# Nanobody design against a Patescibacteria four-helix bundle protein

Target, a four-helix bundle protein from the Patescibacteria group: MNNSKITLFTDLIVWRRAASSITSNIAEGFGRQTYKEKVQFYYLASGSLTELKNQLFIARDVGYLQPQSYNELNDQLETTHKLLNAFITKTKSFITNSKIKTNSKI

Starting nanobody, numbered sequentially along the chain: QVQLQESGGGLVQAGGSLRLSCAASGNTRSIFLMGWYRQAPGKEREFVAGILMGRLNYADSVKGRFTISRDNAKNTVYLQMNSLKPEDTAVYYCAALSTETLDDYWGQGTQVTVSS

Modelled complex:
Amino acid sequence: MNNSKITLFTDLIVWRRAASSITSNIAEGFGRQTYKEKVQFYYLASGSLTELKNQLFIARDVGYLQPQSYNELNDQLETTHKLLNAFITKTKSFITNSKIKTNSKI
Amino acid sequence: QVQLQESGGGLVQAGGSLRLSCAASGNTRSIFLMGWYRQAPGKEREFVAGILMGRLNYADSVKGRFTISRDNAKNTVYLQMNSLKPEDTAVYYCAALSTETLDDYWGQGTQVTVSS
């Protein structure tokens, strides 16, 4: 196996770990009972999204990703990031309103 | 609106297996996350397994024993639970998150009881 294949494999593993951290933190936060706990996990996912964007940018700059592949992956990340930010904003609004209503469900 | 219907819970001996099903109906086109959570008596609800952005996710406590899958034709997710332990005893809930409403949807829950 040449050095290019080894390096690409290593970059793919790091990318997969960051992507897993994003999805795991969203899933964990969704199940938490309080909106404050939910938001903590969603912010962890947001941090992992930022890290993954940086890793994709570096992979393109060092030549591990073709520009077209970078653009496709980055578009998916930007879409996911916008959804997560909207979800964070909505969840935070429930924290403000929870002083008026109960927030316990199932 | 999304409706979730769980089935497949019951009583099983330790070491045994169960398969839970969750059928989603209604406005299912925008479902972002679909998965399983559980709550044991006196404990907080915890994540078990889910499908989010096409990725399978598992809690550490169930990795290697539980498998989540989806029937592409039916908007149904399954949780295959193998090598069950008494610690897996809980009410299991199906849950979904919509990208359109950003609302969470929960099923009624199905009891799983694992006897030693």

All structures and binding outcomes here are computed, and none has been checked by experiment.

## L33K

The starting design, our current lead, has no reliable placement on the target, so its contacts are unknown. What happens if binder L33, in CDR1, becomes a positively charged lysine?

Result: The change is predicted to be deleterious. The mutant also lacks a dependable pose, so no contacts explain why.

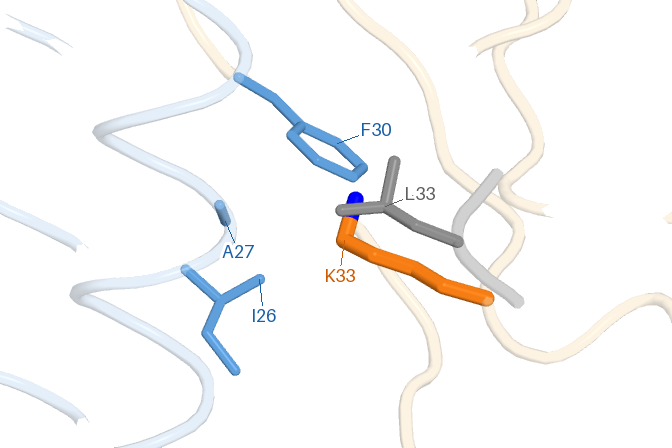
L33K near target I26, A27 and F30, with the old side chain gray, the new one orange and target residues blue. Each close-up shows one of several predicted models, with close polar atoms joined by dashes; the text follows the consensus of the predictions, so the two can differ.

## T99L

Binder T99, in CDR3, likewise has no known partner. How does a larger, nonpolar leucine fare?

Result: Predicted binding is weaker, and the placement stays uncertain.

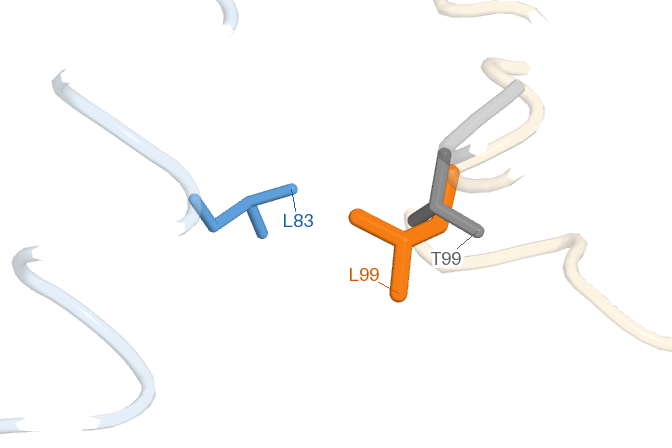
T99L near target L83.

## L102N

What about the opposite exchange in CDR3, turning the unplaced binder L102 into a polar asparagine?

Result: The mutant underperforms in silico, again without a trustworthy pose to interpret.

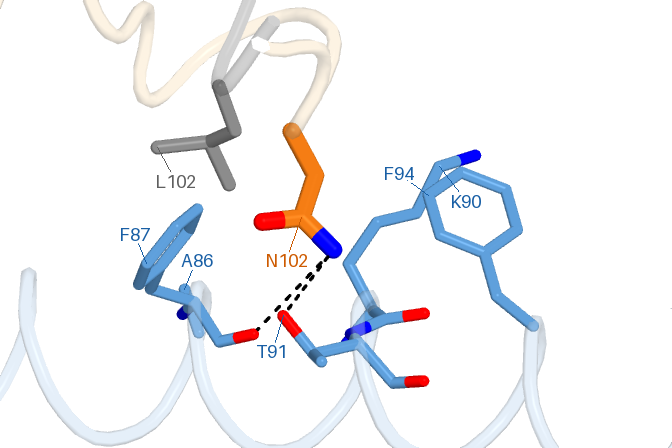
L102N near target A86, F87 and K90.

## M53T

In CDR2, binder M53 is long and flexible, with no established contacts. Does a short, polar threonine suit this position?

Result: This is predicted to be deleterious, and the binding geometry remains unresolved.

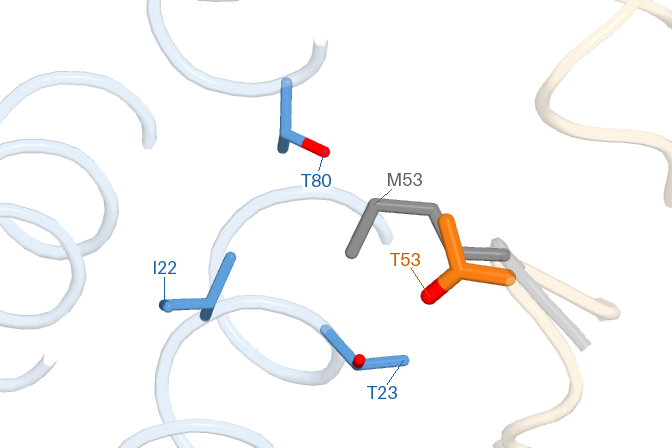
M53T near target I22, T23 and T80.

## L33V

Valine keeps binder position 33 hydrophobic but shortens its reach. What does that do?

Result: Predicted binding is weaker, with no clear pose. Leucine is preferred to both lysine and valine, hinting that size matters alongside hydrophobicity.

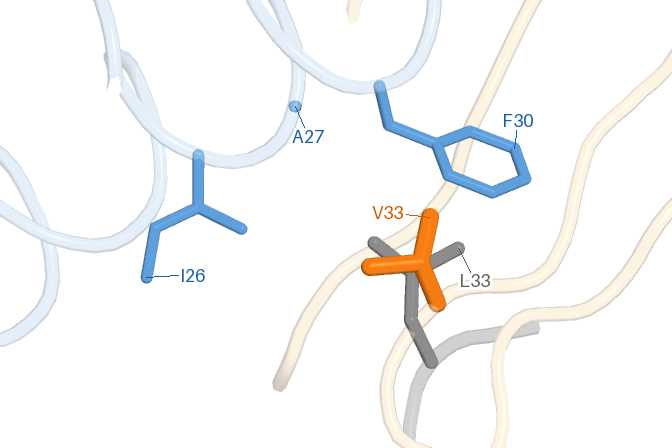
L33V near target I26, A27 and F30.

## R29S/L97A

Neither binder R29 in CDR1 nor L97 in CDR3 has a defined contact. What follows when both shrink?

Result: The mutant outperforms in silico and becomes the current lead, now with a credible pose. A97 rests against target F30, while S29 has no consistent partner. Alanine may leave room for the aromatic ring, but the paired changes cannot be credited separately.

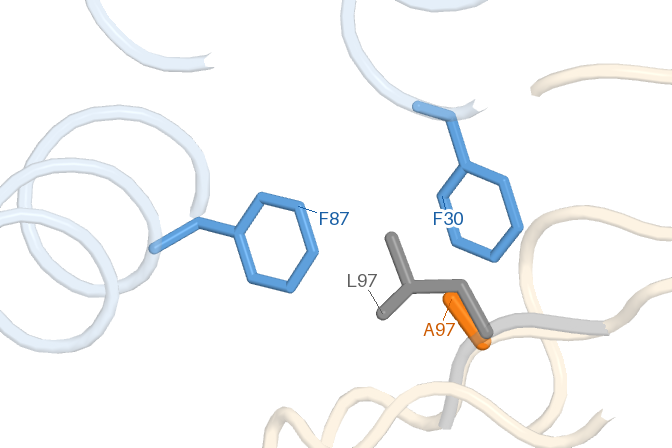
L97A near target F30 and F87.

## L102E

Binder L102 now lies against target A86, F87 and K90. How does a negatively charged glutamate do beside that lysine?

Result: The change is predicted to be neutral and is not kept. E102 only grazes target K90 and F94, and the salt bridge to K90 passes from binder D103 to D104. That rearrangement may offset the lost packing.

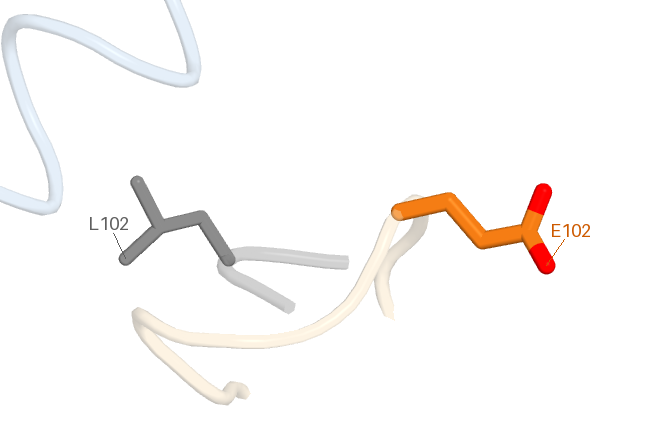
L102E, with the old binder overlaid on the new pose and no target residue close enough to draw.

## L52R/G54T

In CDR2, binder L52 touches target T23, I26 and A27, while G54 has no regular contact. What comes of enlarging both?

Result: Predicted binding is far weaker, and the pose becomes unreliable. Arginine may fit poorly on this mostly nonpolar patch, or the loop may need glycine's flexibility; either could be responsible.

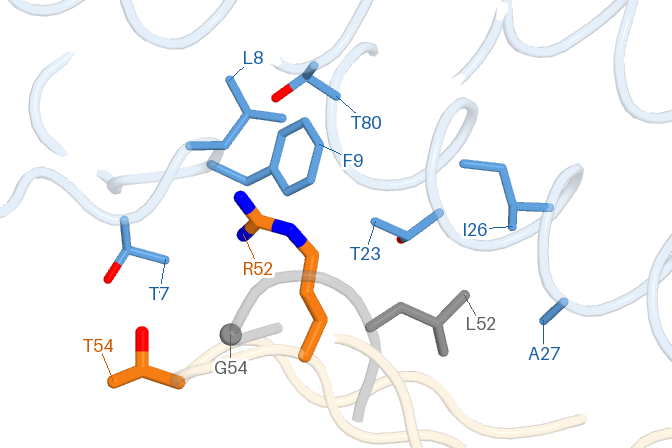
L52R/G54T overlaid on the earlier pose, near target T23, I26 and A27.

## A95S

Binder A95, in CDR3, sits against target F30. What does adding a hydroxyl do?

Result: The mutant underperforms in silico and loses its defined placement. A polar group is probably costly to bury against this ring.

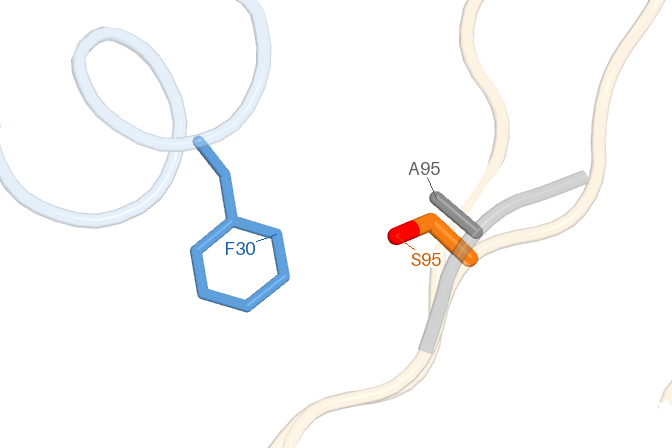
A95S near target F30.

## R55S

Binder R55, in CDR2, lies along target A19 and T23 and hydrogen-bonds to S20. How does a small serine compare?

Result: Predicted binding is about the same, and the current lead stays. S55 retains only the T23 contact, while binder M53 picks up target T79. The arginine's extra contacts seem dispensable or compensated.

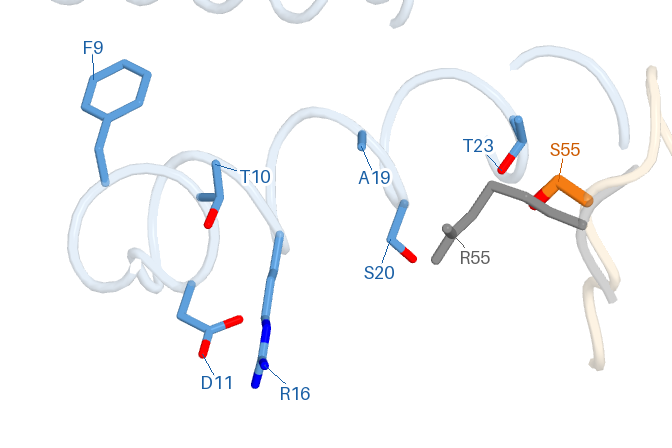
R55S near target A19, S20 and T23.

## L52M

Binder L52 meets target T23, I26 and A27. What if it alone changes, to a similarly nonpolar but longer methionine?

Result: The change is predicted to be deleterious, leaving no convincing pose. Hydrophobicity is evidently insufficient, and length or flexibility may be the problem.

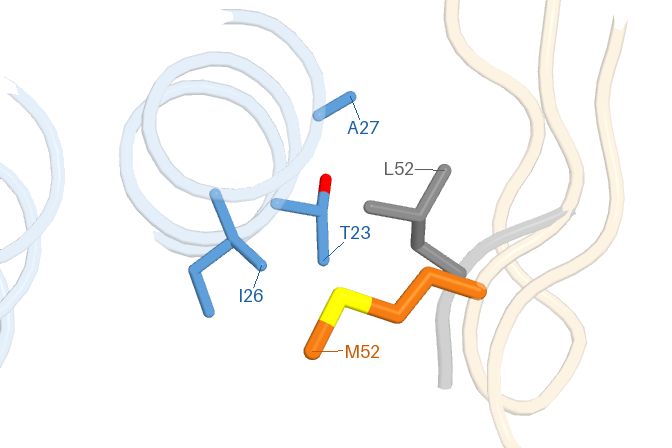
L52M near target T23, I26 and A27.

## M53L

Binder M53 leans on target T80. How does a branched leucine perform in its place?

Result: Predicted binding is stronger, making this the current lead. L53 only brushes T80, so the contacts do not explain the gain. Given threonine's earlier result, the position may prefer a sizeable nonpolar residue, with leucine's lower flexibility an advantage.

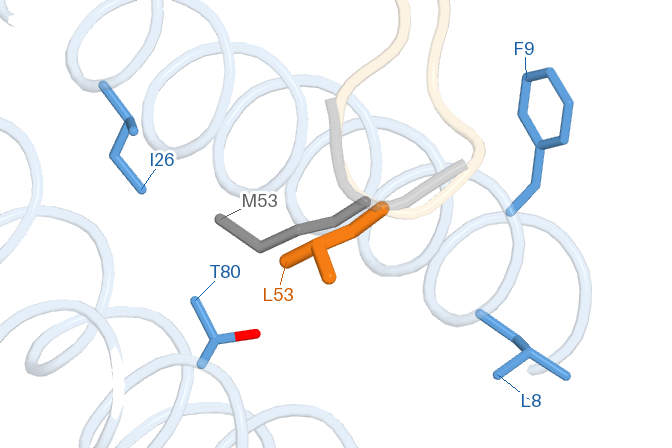
M53L near target L8, F9, I26 and T80.

## S29R/A97L

Binder S29 has no lasting contact, and A97 touches target F30. With L53 in place, what happens when both original residues return?

Result: The mutant badly underperforms in silico, and its placement is uncertain again. Crowding of F30 by leucine is plausible, though the two changes remain unseparated.

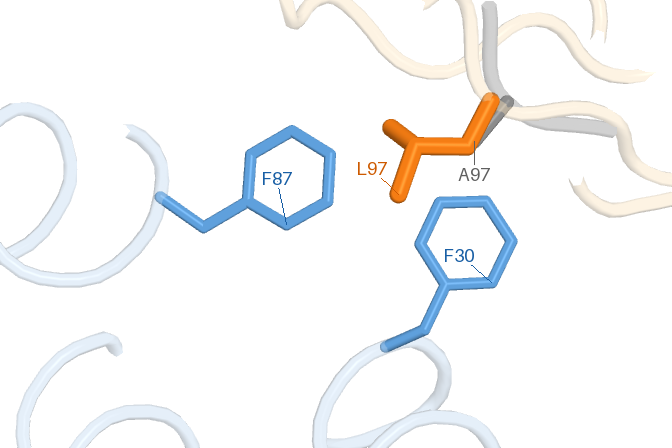
A97L near target F30 and F87.

## L52V

In the current lead, binder L52 contacts target T23 and I26. What does a shorter valine do here?

Result: This is predicted to be strongly beneficial, and the mutant becomes the current lead. V52 touches the same residues, so new partners are not the explanation. Since methionine and the arginine-containing mutant both fared worse, a compact side chain may let CDR2 settle better against the helix.

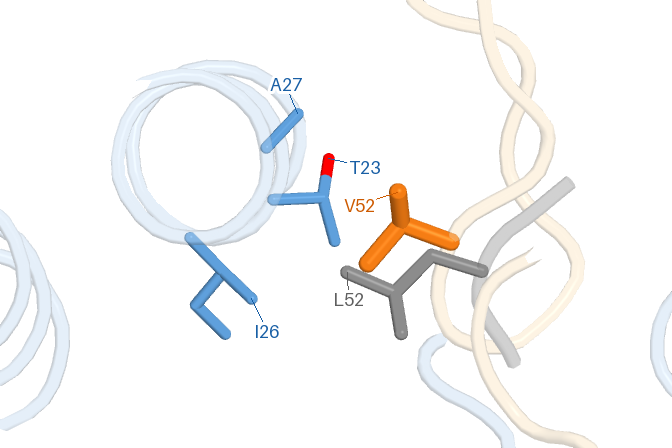
L52V near target T23, I26 and A27.

## D104Y

Binder D104, in CDR3, touches target F30 and forms a salt bridge with K38. What comes of trading its charge for an aromatic ring?

Result: The mutant outperforms in silico and takes over as the current lead. Y104 nestles among target F30, Y35, K38, F87, T91 and F94, hydrogen-bonding to Y42 and T91. Binder A97 also gains target F87, while binder L102 loses a backbone hydrogen bond to K90. Filling this aromatic pocket probably outweighs that loss and the missing salt bridge.

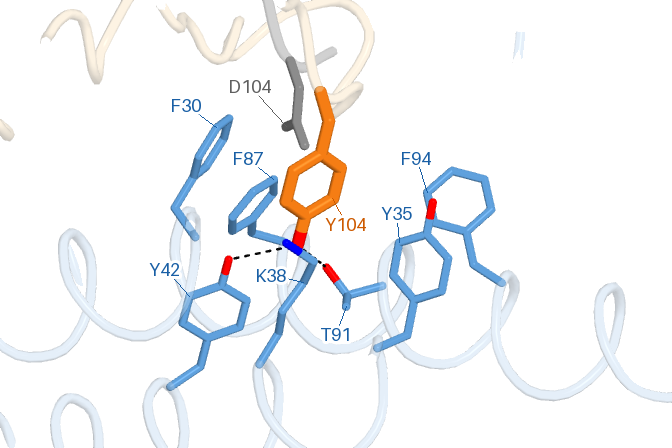
D104Y among target F30, Y35, K38, Y42, F87, T91 and F94.

## L33G

Binder L33 now rests on target F30. What happens without its side chain?

Result: Predicted binding is much weaker, and the pose is no longer dependable. Glycine removes the packing and may loosen CDR1. As with lysine and valine, the outcome suggests that leucine's nonpolar bulk fits this spot.

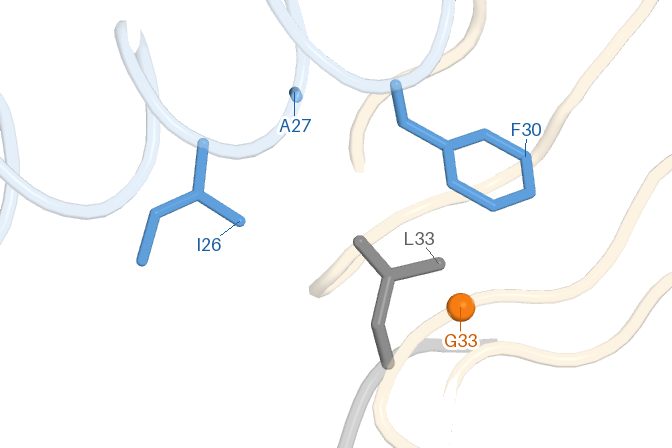
L33G near target I26, A27 and F30.

## L102Y

Binder L102 still covers target A86, F87 and K90. How does tyrosine fare at this position?

Result: The change is predicted to be neutral and is not carried forward. Y102 keeps those contacts and reaches target L83, but binder T101 loses its backbone hydrogen bond to K90. The gain and loss may cancel.

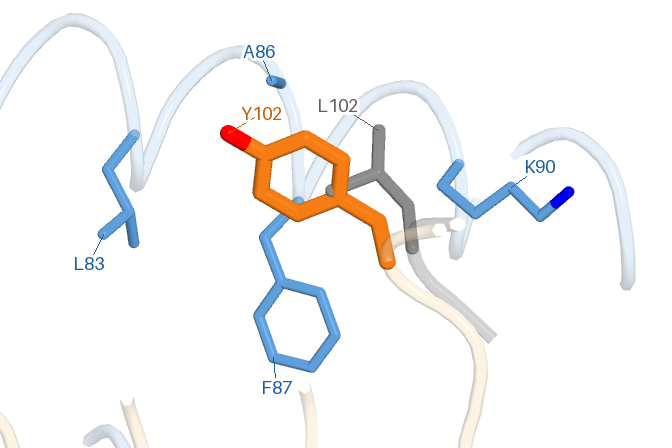
L102Y near target L83, A86, F87 and K90.

## L102P

What if the same leucine, against target A86, F87 and K90, becomes a ring-constrained proline?

Result: Proline is predicted to be strongly deleterious. It keeps A86 and F87 but leaves K90, and the pose shifts. Binder F32 moves from target L83 to I26. Binder Y37 loses G31 and trades its hydrogen bond to the A27 backbone for bonds to the F30 backbone and K38. Since glutamate and tyrosine are tolerated, backbone restriction is the likely cause.

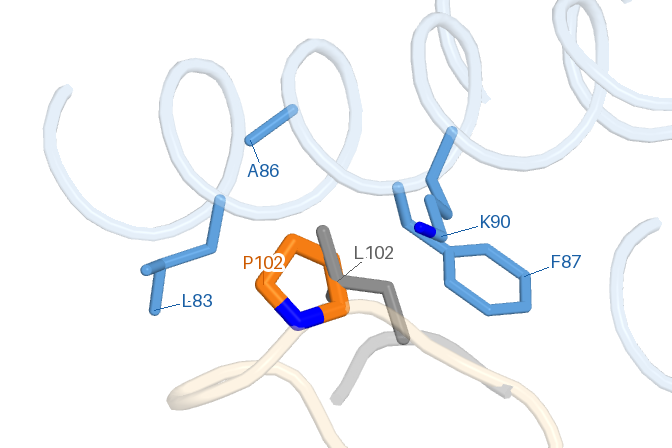
L102P near target L83, A86, F87 and K90.

## The final design

The best design carries R29S/L52V/M53L/L97A/D104Y. It has a confidently modelled interface and far outperforms the start in silico.

Its sequence: QVQLQESGGGLVQAGGSLRLSCAASGNTSSIFLMGWYRQAPGKEREFVAGIVLGRLNYADSVKGRFTISRDNAKNTVYLQMNSLKPEDTAVYYCAAASTETLDYYWGQGTQVTVSS

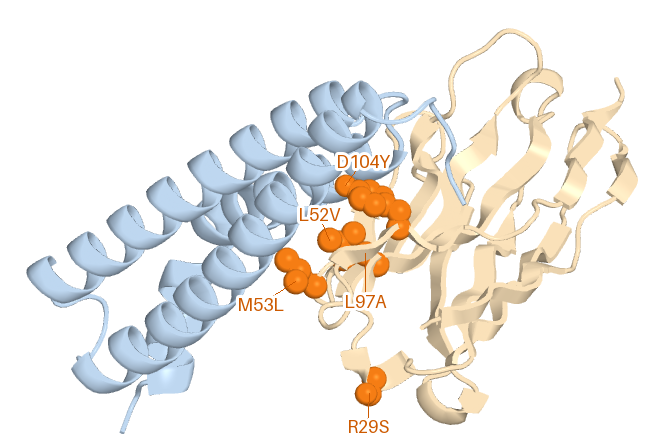
The final complex, with the target pale blue, the binder pale orange and side chains that differ from the start as orange spheres.

## What this target wants from a binder

The predictions favor a close nonpolar fit around target F30 and F87. Binder L33, A95, A97 and the framework's Y37 and W106 surround F30, while F32 reaches L83 and F87. The preferred side chains are leucine at 33, alanine at 95 and alanine at 97, the last tested only together with serine at 29. At 104, tyrosine suits the aromatic pocket and offers a hydroxyl to target Y42 and T91.

Along the helix bearing target T23, I26 and A27, the models favor compact valine at binder 52 and leucine at 53, which ends up against T23. Binder N57 hydrogen-bonds to target T23 and S24, and D103 forms a salt bridge with K90, though neither is changed in any mutant. Positions 55 and 102 are more forgiving, accepting serine at 55 and glutamate or tyrosine at 102.

The predictions argue against lysine or smaller residues at 33, a hydroxyl at 95, long side chains at 52, the R29/L97 pair and proline at 102. Threonine at 53, leucine at 99 and asparagine at 102 are also disfavored, though only in designs with no reliable pose.